# An antibody against a Candidatus Aminicenantes cytotoxin

The surface our antibody covers is an exposed strand and the helices beside it, where hydrophobic side chains lie among charged ones. It belongs to our target, a cytotoxin, or possibly one domain of it, from an unclassified Candidatus Aminicenantes. Every structure and binding effect here is a computational prediction, not a measurement.

The target sequence: MRSKEPLKLTLTERFKKSALELGPEERAKLKKQIGLLAADPRHPSLRVKKIKGTGSIFEARVDRDIRFTFEFGGRYEIILRVVGPHDPTLKKP

The starting heavy-chain and light-chain variable domains: VH: QVQLVQSGAEVKKPGSSVKVSCEASGVSFRTYDISWVRQAPGQGLEWMGGIIIILDFENYAQKFQGRVTITADGLTSTVYMELSRLRSEDTAVYFCARVGTGGERSLYALDIWGQGTMVTVSA VL: DIQMTQSPSSLSASVGDRVTITCRASQSINNELNWYQQKPGKAPSLLIFSASSLQSGVPSRFSGSGSGTDFTLTISSLQPEDFATYYCQQSGYIQVTFGQGTKVEIK

The predicted pose of the binder on its target:
């Protein structure tokens, strides 16, 4: 049975720095997607995928051009790693 | 050095609302995570909720869901906590506090505290 | 919600004594347990984070230990300035909770 409560969000300093580089529209979209991720990682708009070549890092979608990466800190925590344009973000997730 | 400076003491009637401010004096305000904690006279600490400012993402204690709202204003480097439908049991000192970091990620340990704001609710 | 239970609720000790305060979580919180000191009329201050990590500027007589559900704060040699109330706080879950506090009085 899944918990009714959202998962705990833990932000890295790298994530905070990269989020500051987004414009206001991109940050608003990021907020929406993070809320969806915390409520249900399987939400279809997130397009969550495991990043090949990593043991535990996942990508999710903010919009057409912007991705973020995360890992699970167990069954109740999400650790946000970095956000930004698709290619640089997935090259160094 | 980061400091959190809160608004002054308030006296309120039952049924009204109170809005307490918490102004940060450091750089990088948008990277802060801020929690609100209250303490009734002679009692322990009670977490009310918090905000991840970079995401504008709030989380509230279940006990306060529907009565508390936490917001942030990046232009003034200020976080607000508003508690509605006040009752005498809400008489307490209200603290804001910053979530500290221990290396790569937030630890939800509260490393810097405001001075506290006394809110008294009486008829 | 995770309940945090501190023991004892209060204690009296002499300067120089070893003081031990325990905190029990109702479910595992791994090492996500923090300790605070609060003096009368003041805001709390962080002593220990992540169960055992000492906050900068905190005297080395303070130490923390434990993981899972059982945690301990130890003051190796109690000093007059350690007269205060101590709180544990879990941060392993989104609903943050504090223990009820332990008042330390000097005999």

Numbering is sequential along each chain. Each trial mutates the current lead, our best design so far, and is compared with it.

## 1. Light-chain E32Y

We begin with light-chain E32Y. This CDR-L1 glutamate forms a salt bridge with target K8, but also sits near the like-charged target E77. Given this mutation, the model expects greatly diminished binding. No reliable bound arrangement emerges. The attraction to K8, which tyrosine cannot match, probably outweighs the repulsion.

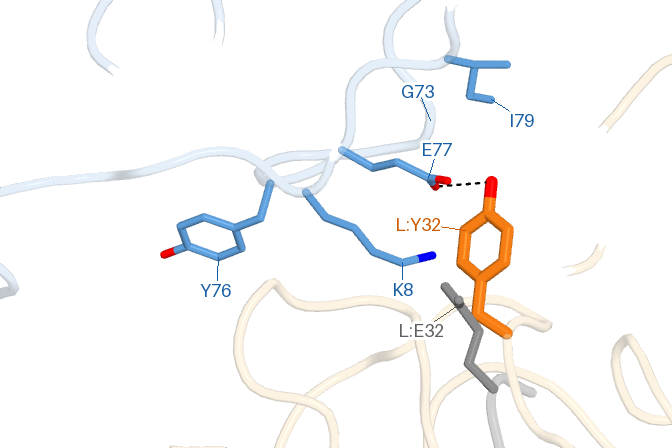
Light-chain E32Y near target K8, Y76 and E77, with the old side chain gray, the new one orange and target residues blue. Only one of the repeated predictions is pictured each time, with dashes for its possible hydrogen bonds; the discussion ignores those that don't recur across predictions.

## 2. Heavy-chain L55K

Now take heavy-chain L55K, in CDR-H2, where leucine nestles against target L11, L30 and I34. With this variant, predicted affinity falls far below the current lead's. The model cannot place the antibody with confidence, plausibly because burying a charge in that hydrophobic patch is costly.

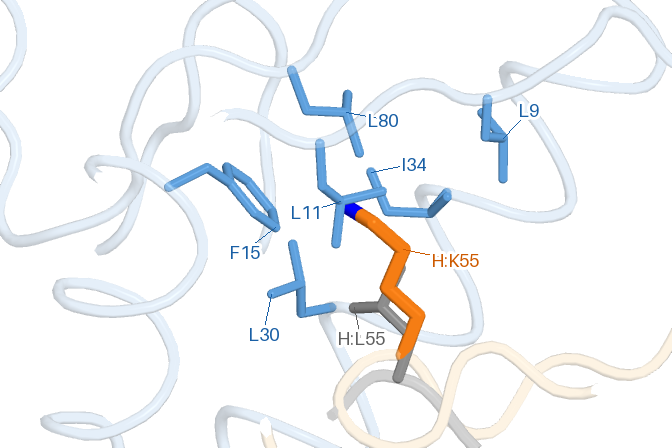
Heavy-chain L55K, laid onto the earlier design's pose, with target L11, L30 and I34.

## 3. Heavy-chain L55M and light-chain S91L

Heavy-chain L55M changes the same leucine, while light-chain S91L replaces a CDR-L3 serine whose backbone hydrogen-bonds to target K8. In this variant, the modelled association is much weaker, and its geometry is uncertain. Methionine may fit the patch poorly, or leucine may crowd K8; we cannot separate the two.

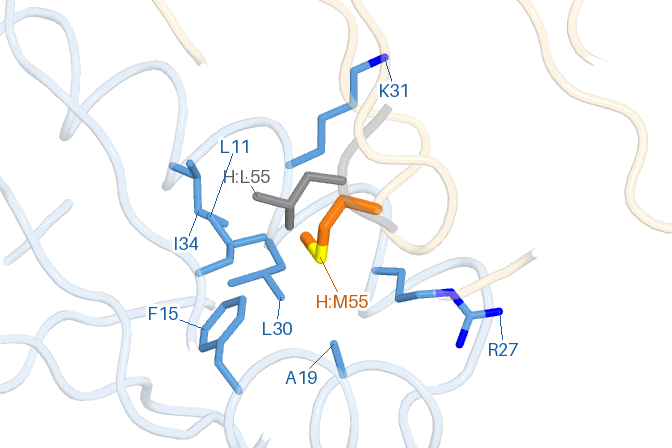
Heavy-chain L55M with target L11, L30 and I34.

## 4. Heavy-chain E104S and S106T

In CDR-H3, heavy-chain E104S and S106T replace residues that pair backbone to backbone with target E13 and L11, respectively. Together they produce about equivalent predicted binding, and we keep neither. Both new residues only graze the target, while heavy-chain F57 gains contact with target I34, perhaps compensating.

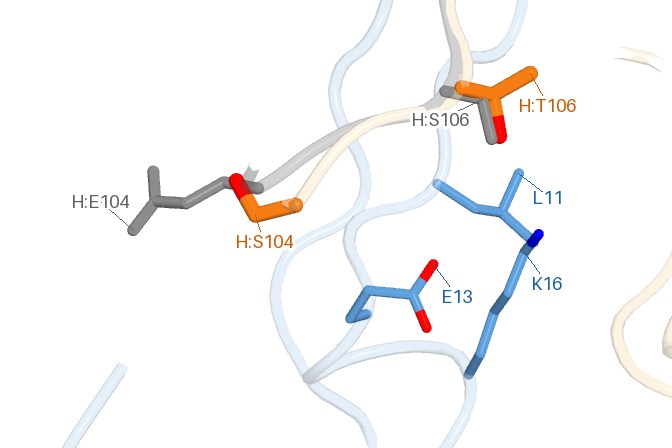
Heavy-chain E104S and S106T with target L11, E13 and K16.

## 5. Heavy-chain T31S and F57M

Heavy-chain T31S trims a CDR-H1 threonine touching target K16 and L20, and F57M replaces a CDR-H2 ring resting on target L9. Given both, the model expects essentially unaltered binding, so the current lead stays. Serine keeps only the backbone hydrogen bond to K16, while methionine reaches target L9, K31 and I34. CDR-H3 loses some contacts and gains others, and the changes seem to cancel.

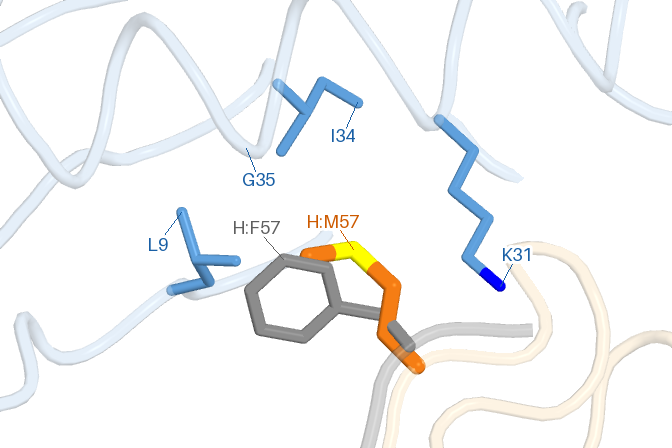
Heavy-chain F57M with target L9, K31 and I34.

## 6. Heavy-chain L55T

Heavy-chain L55T returns us to the leucine against target L11, L30 and I34. Here, predicted affinity drops sharply. Threonine reaches only I34, and neighbouring heavy-chain D56 loses its salt bridge with target K31. A short, polar side chain apparently leaves this patch underfilled.

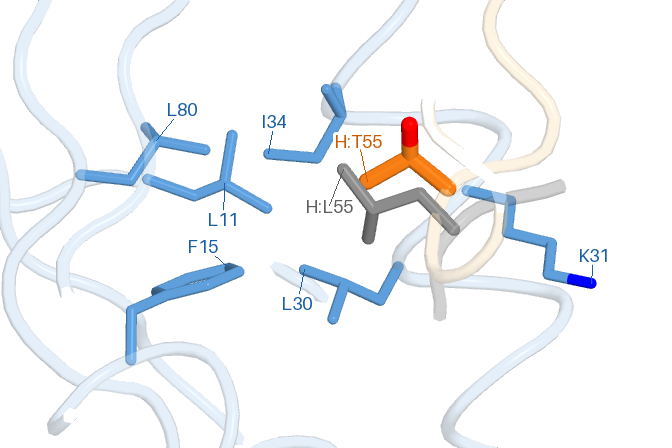
Heavy-chain L55T with target L11, L30, K31 and I34.

## 7. Heavy-chain F57Q and R105K

Heavy-chain F57Q replaces the ring on target L9. R105K replaces a CDR-H3 arginine that lies along target T10 and T12 and forms a salt bridge with target E77. In this variant, the predicted interaction is far weaker, with no dependable placement. Glutamine is more polar, and lysine keeps the charge without arginine's broad, flat tip; either could matter.

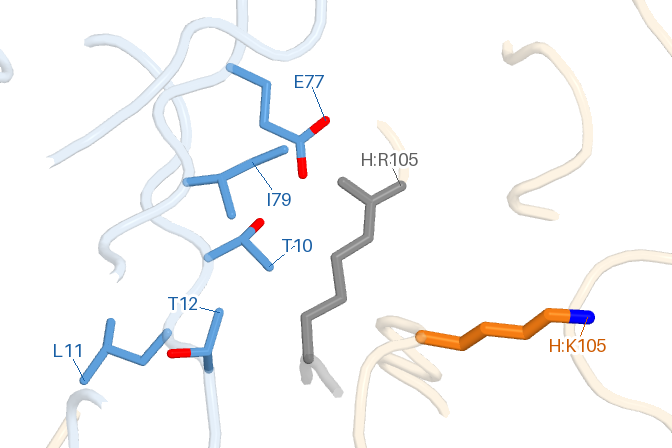
Heavy-chain R105K, laid onto the earlier design's pose, with target T10, T12 and E77.

## 8. Heavy-chain T101I and R105D

Heavy-chain T101I alters a CDR-H3 residue that just brushes target E13, and R105D reverses the charge facing target E77. The pair produces much looser modelled binding, and the complex is unresolved. Repulsion between aspartate and E77 is plausible, though isoleucine may contribute.

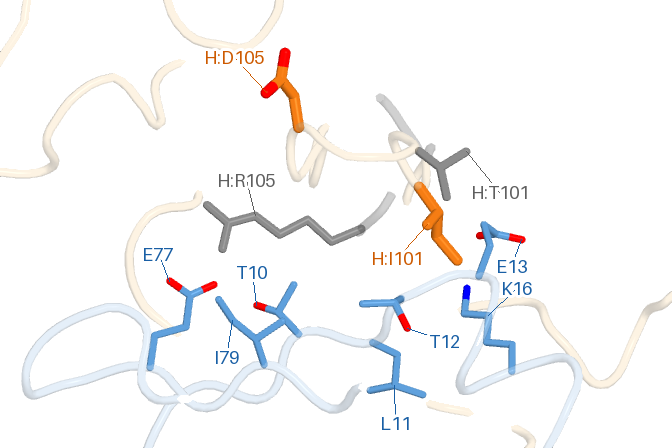
Heavy-chain T101I and R105D, laid onto the earlier design's pose, with target T12, E13 and E77.

## 9. Heavy-chain I54D

Next is heavy-chain I54D, where a CDR-H2 isoleucine leans on target A19, L20 and R27. Given aspartate, the model expects severely diminished binding and finds no convincing fit. You might imagine a salt bridge with R27, but covering the nonpolar A19 and L20 seems more valuable.

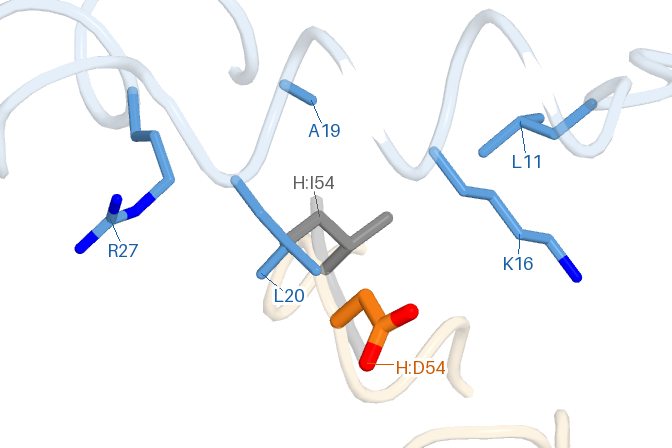
Heavy-chain I54D with target A19, L20 and R27.

## 10. Heavy-chain S106Y

Heavy-chain S106Y replaces the serine whose backbone pairs with target L11. For this variant, computed affinity decreases. Tyrosine makes no lasting contact, heavy-chain E104 loses its bond to target E13, and heavy-chain R105 leaves target T10 and T12. The bulky ring probably displaces the loop.

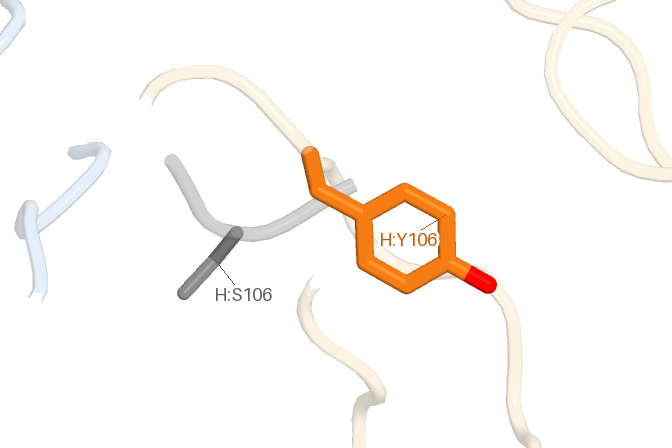
Heavy-chain S106Y, with the old binder laid onto the new pose and no target residue close enough to draw.

## 11. Heavy-chain I52V and light-chain S91E

Heavy-chain I52V shortens a CDR-H2 residue touching target L11, and light-chain S91E adds charge where the backbone bonds to target K8. In this variant, the modelled association is weaker. Valine scarcely reaches L11, and glutamate keeps the backbone bond without gaining a salt bridge. Lost packing or an unpaired charge could be responsible.

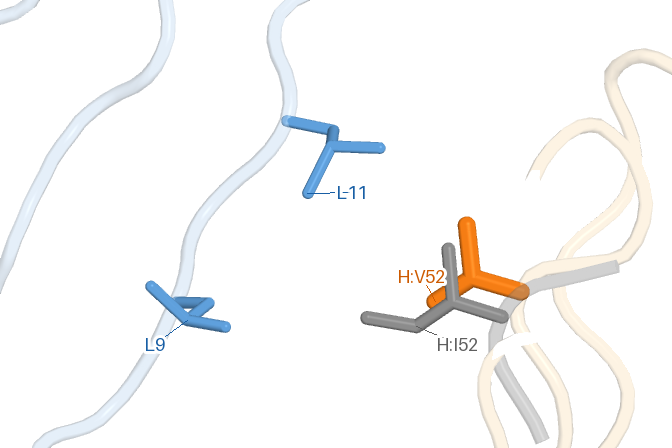
Heavy-chain I52V with target L9 and L11.

## 12. Heavy-chain G103Y and E104Y

Heavy-chain G103Y and E104Y put two rings into CDR-H3, where glycine skims target E13 and glutamate pairs with its backbone. Compared with the current lead, they produce looser predicted binding. Heavy-chain Y103 finds no stable partner, and Y104 loses the backbone bond, only grazing target T12. Perhaps the pair reshapes the loop.

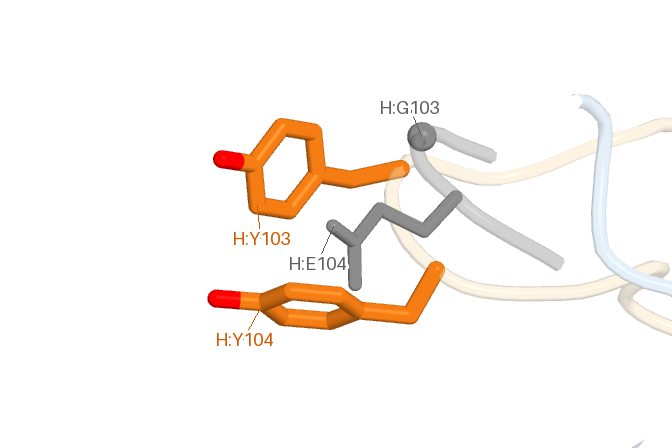
Heavy-chain G103Y and E104Y, with no target residue close enough to draw.

## 13. Heavy-chain R105G

Heavy-chain R105G removes the side chain spanning target T10, T12 and E77. Given glycine, the model expects greatly diminished binding and settles on no clear arrangement. This mutation stands alone, so the arginine itself appears important, whether for packing, charge or loop shape.

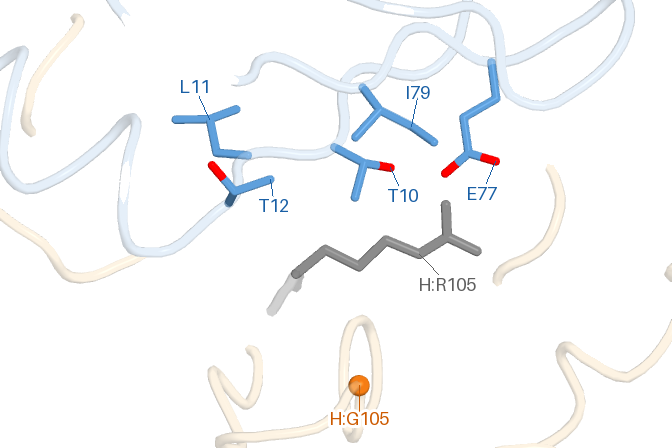
Heavy-chain R105G, laid onto the earlier design's pose, with target T10, T12 and E77.

## 14. Heavy-chain S106L

With heavy-chain S106L we revisit the serine paired with target L11. This variant's predicted affinity is lower than the current lead's. Leucine keeps the backbone bond and adds packing against L11, so the contacts do not explain the decline.

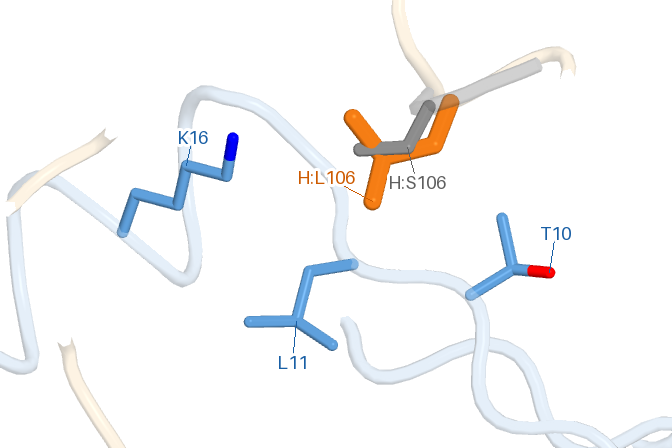
Heavy-chain S106L with target T10, L11 and K16.

## 15. Heavy-chain S106T and Y108H

Heavy-chain S106T changes that serine again. Y108H replaces a CDR-H3 tyrosine that rests on target K8 and hydrogen-bonds to the target L9 backbone. In this variant, the predicted interaction is much stronger, and it becomes the current lead.

Threonine retains the backbone pairing, adds another hydrogen bond to the target L11 backbone and touches target T10. Histidine preserves tyrosine's contacts and also hydrogen-bonds to T10. Heavy-chain L55 now reaches target F15, although heavy-chain D33 loses its salt bridge with target K16. Closer bonding along the strand probably explains the gain, but neither mutation is tested alone.

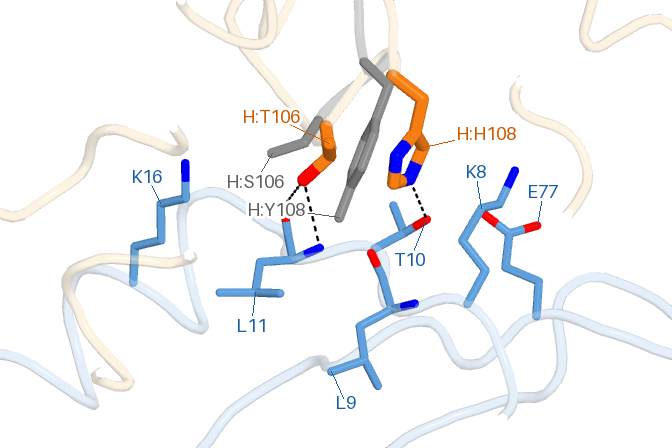
Heavy-chain S106T and Y108H with target K8, L9, T10 and L11.

## 16. Heavy-chain E104S

On this new background, heavy-chain E104S replaces the glutamate paired with the target E13 backbone. It produces far looser computed binding. Yet the backbone bond survives, and heavy-chain T31 regains packing on target K16, so the contacts offer no explanation. Recall that this mutation was part of a neutral pair in trial 4; context seems to matter.

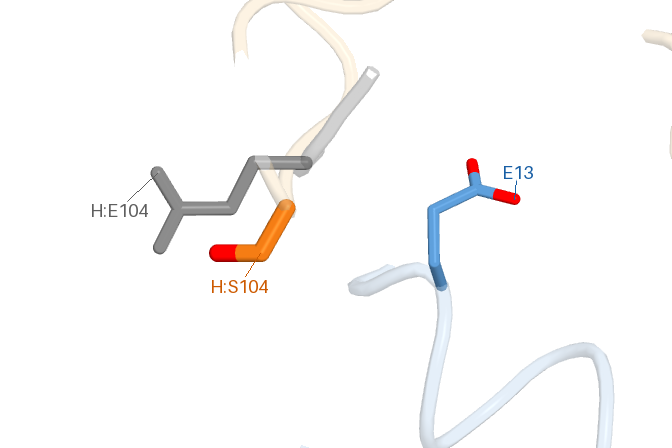
Heavy-chain E104S with target E13.

## 17. Light-chain I94V

Light-chain I94V shortens a CDR-L3 isoleucine that, in the current lead, packs only against target P6. Given valine, the model expects improved binding, and we carry it forward. Valine touches both P6 and target K8. Being one carbon smaller may let it settle closer to the strand.

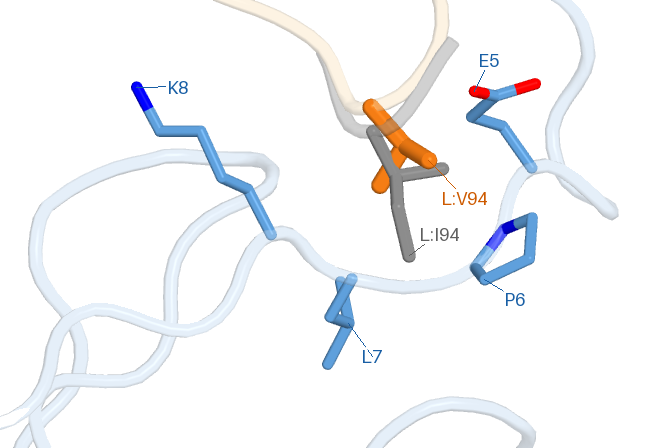
Light-chain I94V with target P6 and K8.

## 18. Heavy-chain R30S and T106R

Heavy-chain R30S removes a CDR-H1 arginine touching target L20 near the like-charged target R27. T106R replaces the threonine bonded twice to target L11. With both, predicted affinity falls steeply. Serine hardly reaches L20, while the new arginine touches target T10 but loses both L11 bonds. Heavy-chain E104 also loses its bond to target E13. Disturbed strand pairing is a likely cause, though R30S may share responsibility.

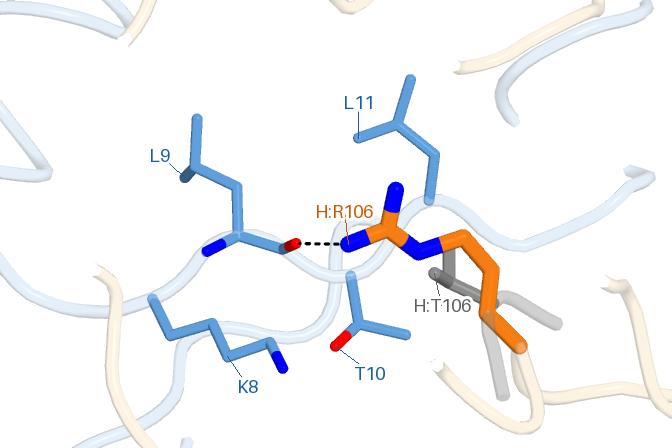
Heavy-chain T106R with target L9, T10 and L11.

## What this target wants

Our best design carries heavy-chain S106T and Y108H with light-chain I94V. It is predicted to bind far better than the start, with a confidently modelled interface.

Its sequence: VH: QVQLVQSGAEVKKPGSSVKVSCEASGVSFRTYDISWVRQAPGQGLEWMGGIIIILDFENYAQKFQGRVTITADGLTSTVYMELSRLRSEDTAVYFCARVGTGGERTLHALDIWGQGTMVTVSA VL: DIQMTQSPSSLSASVGDRVTITCRASQSINNELNWYQQKPGKAPSLLIFSASSLQSGVPSRFSGSGSGTDFTLTISSLQPEDFATYYCQQSGYVQVTFGQGTKVEIK

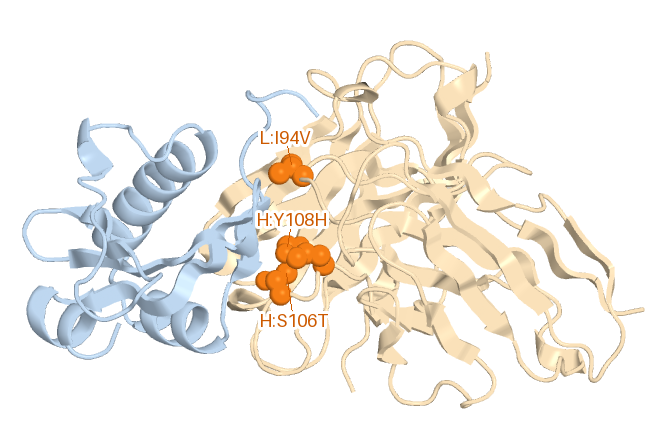
The final complex, with the target pale blue, the binder pale orange and side chains that differ from the start as orange spheres.

Along the target strand from K8 to L11, the predictions favor compact hydrogen-bonding residues: heavy-chain T106 together with H108. They also favor keeping heavy-chain E104 and R105, the arginine now lying across target T10, T12 and I79. Beside target K8, they favor the negative charge of light-chain E32 and a small hydrophobic residue, light-chain V94.

On the helices, they favor aliphatic side chains: heavy-chain I54 against target A19 and L20, and heavy-chain L55 filling the patch of target L11, F15, L30 and I34. Heavy-chain I52 and F57 add hydrophobic cover at target L9, and heavy-chain D56 pairs with target K31.

The predictions argue against charge at heavy-chain 54 or 55, a short polar residue at 55, bulk at 106, and giving up heavy-chain R105 or light-chain E32.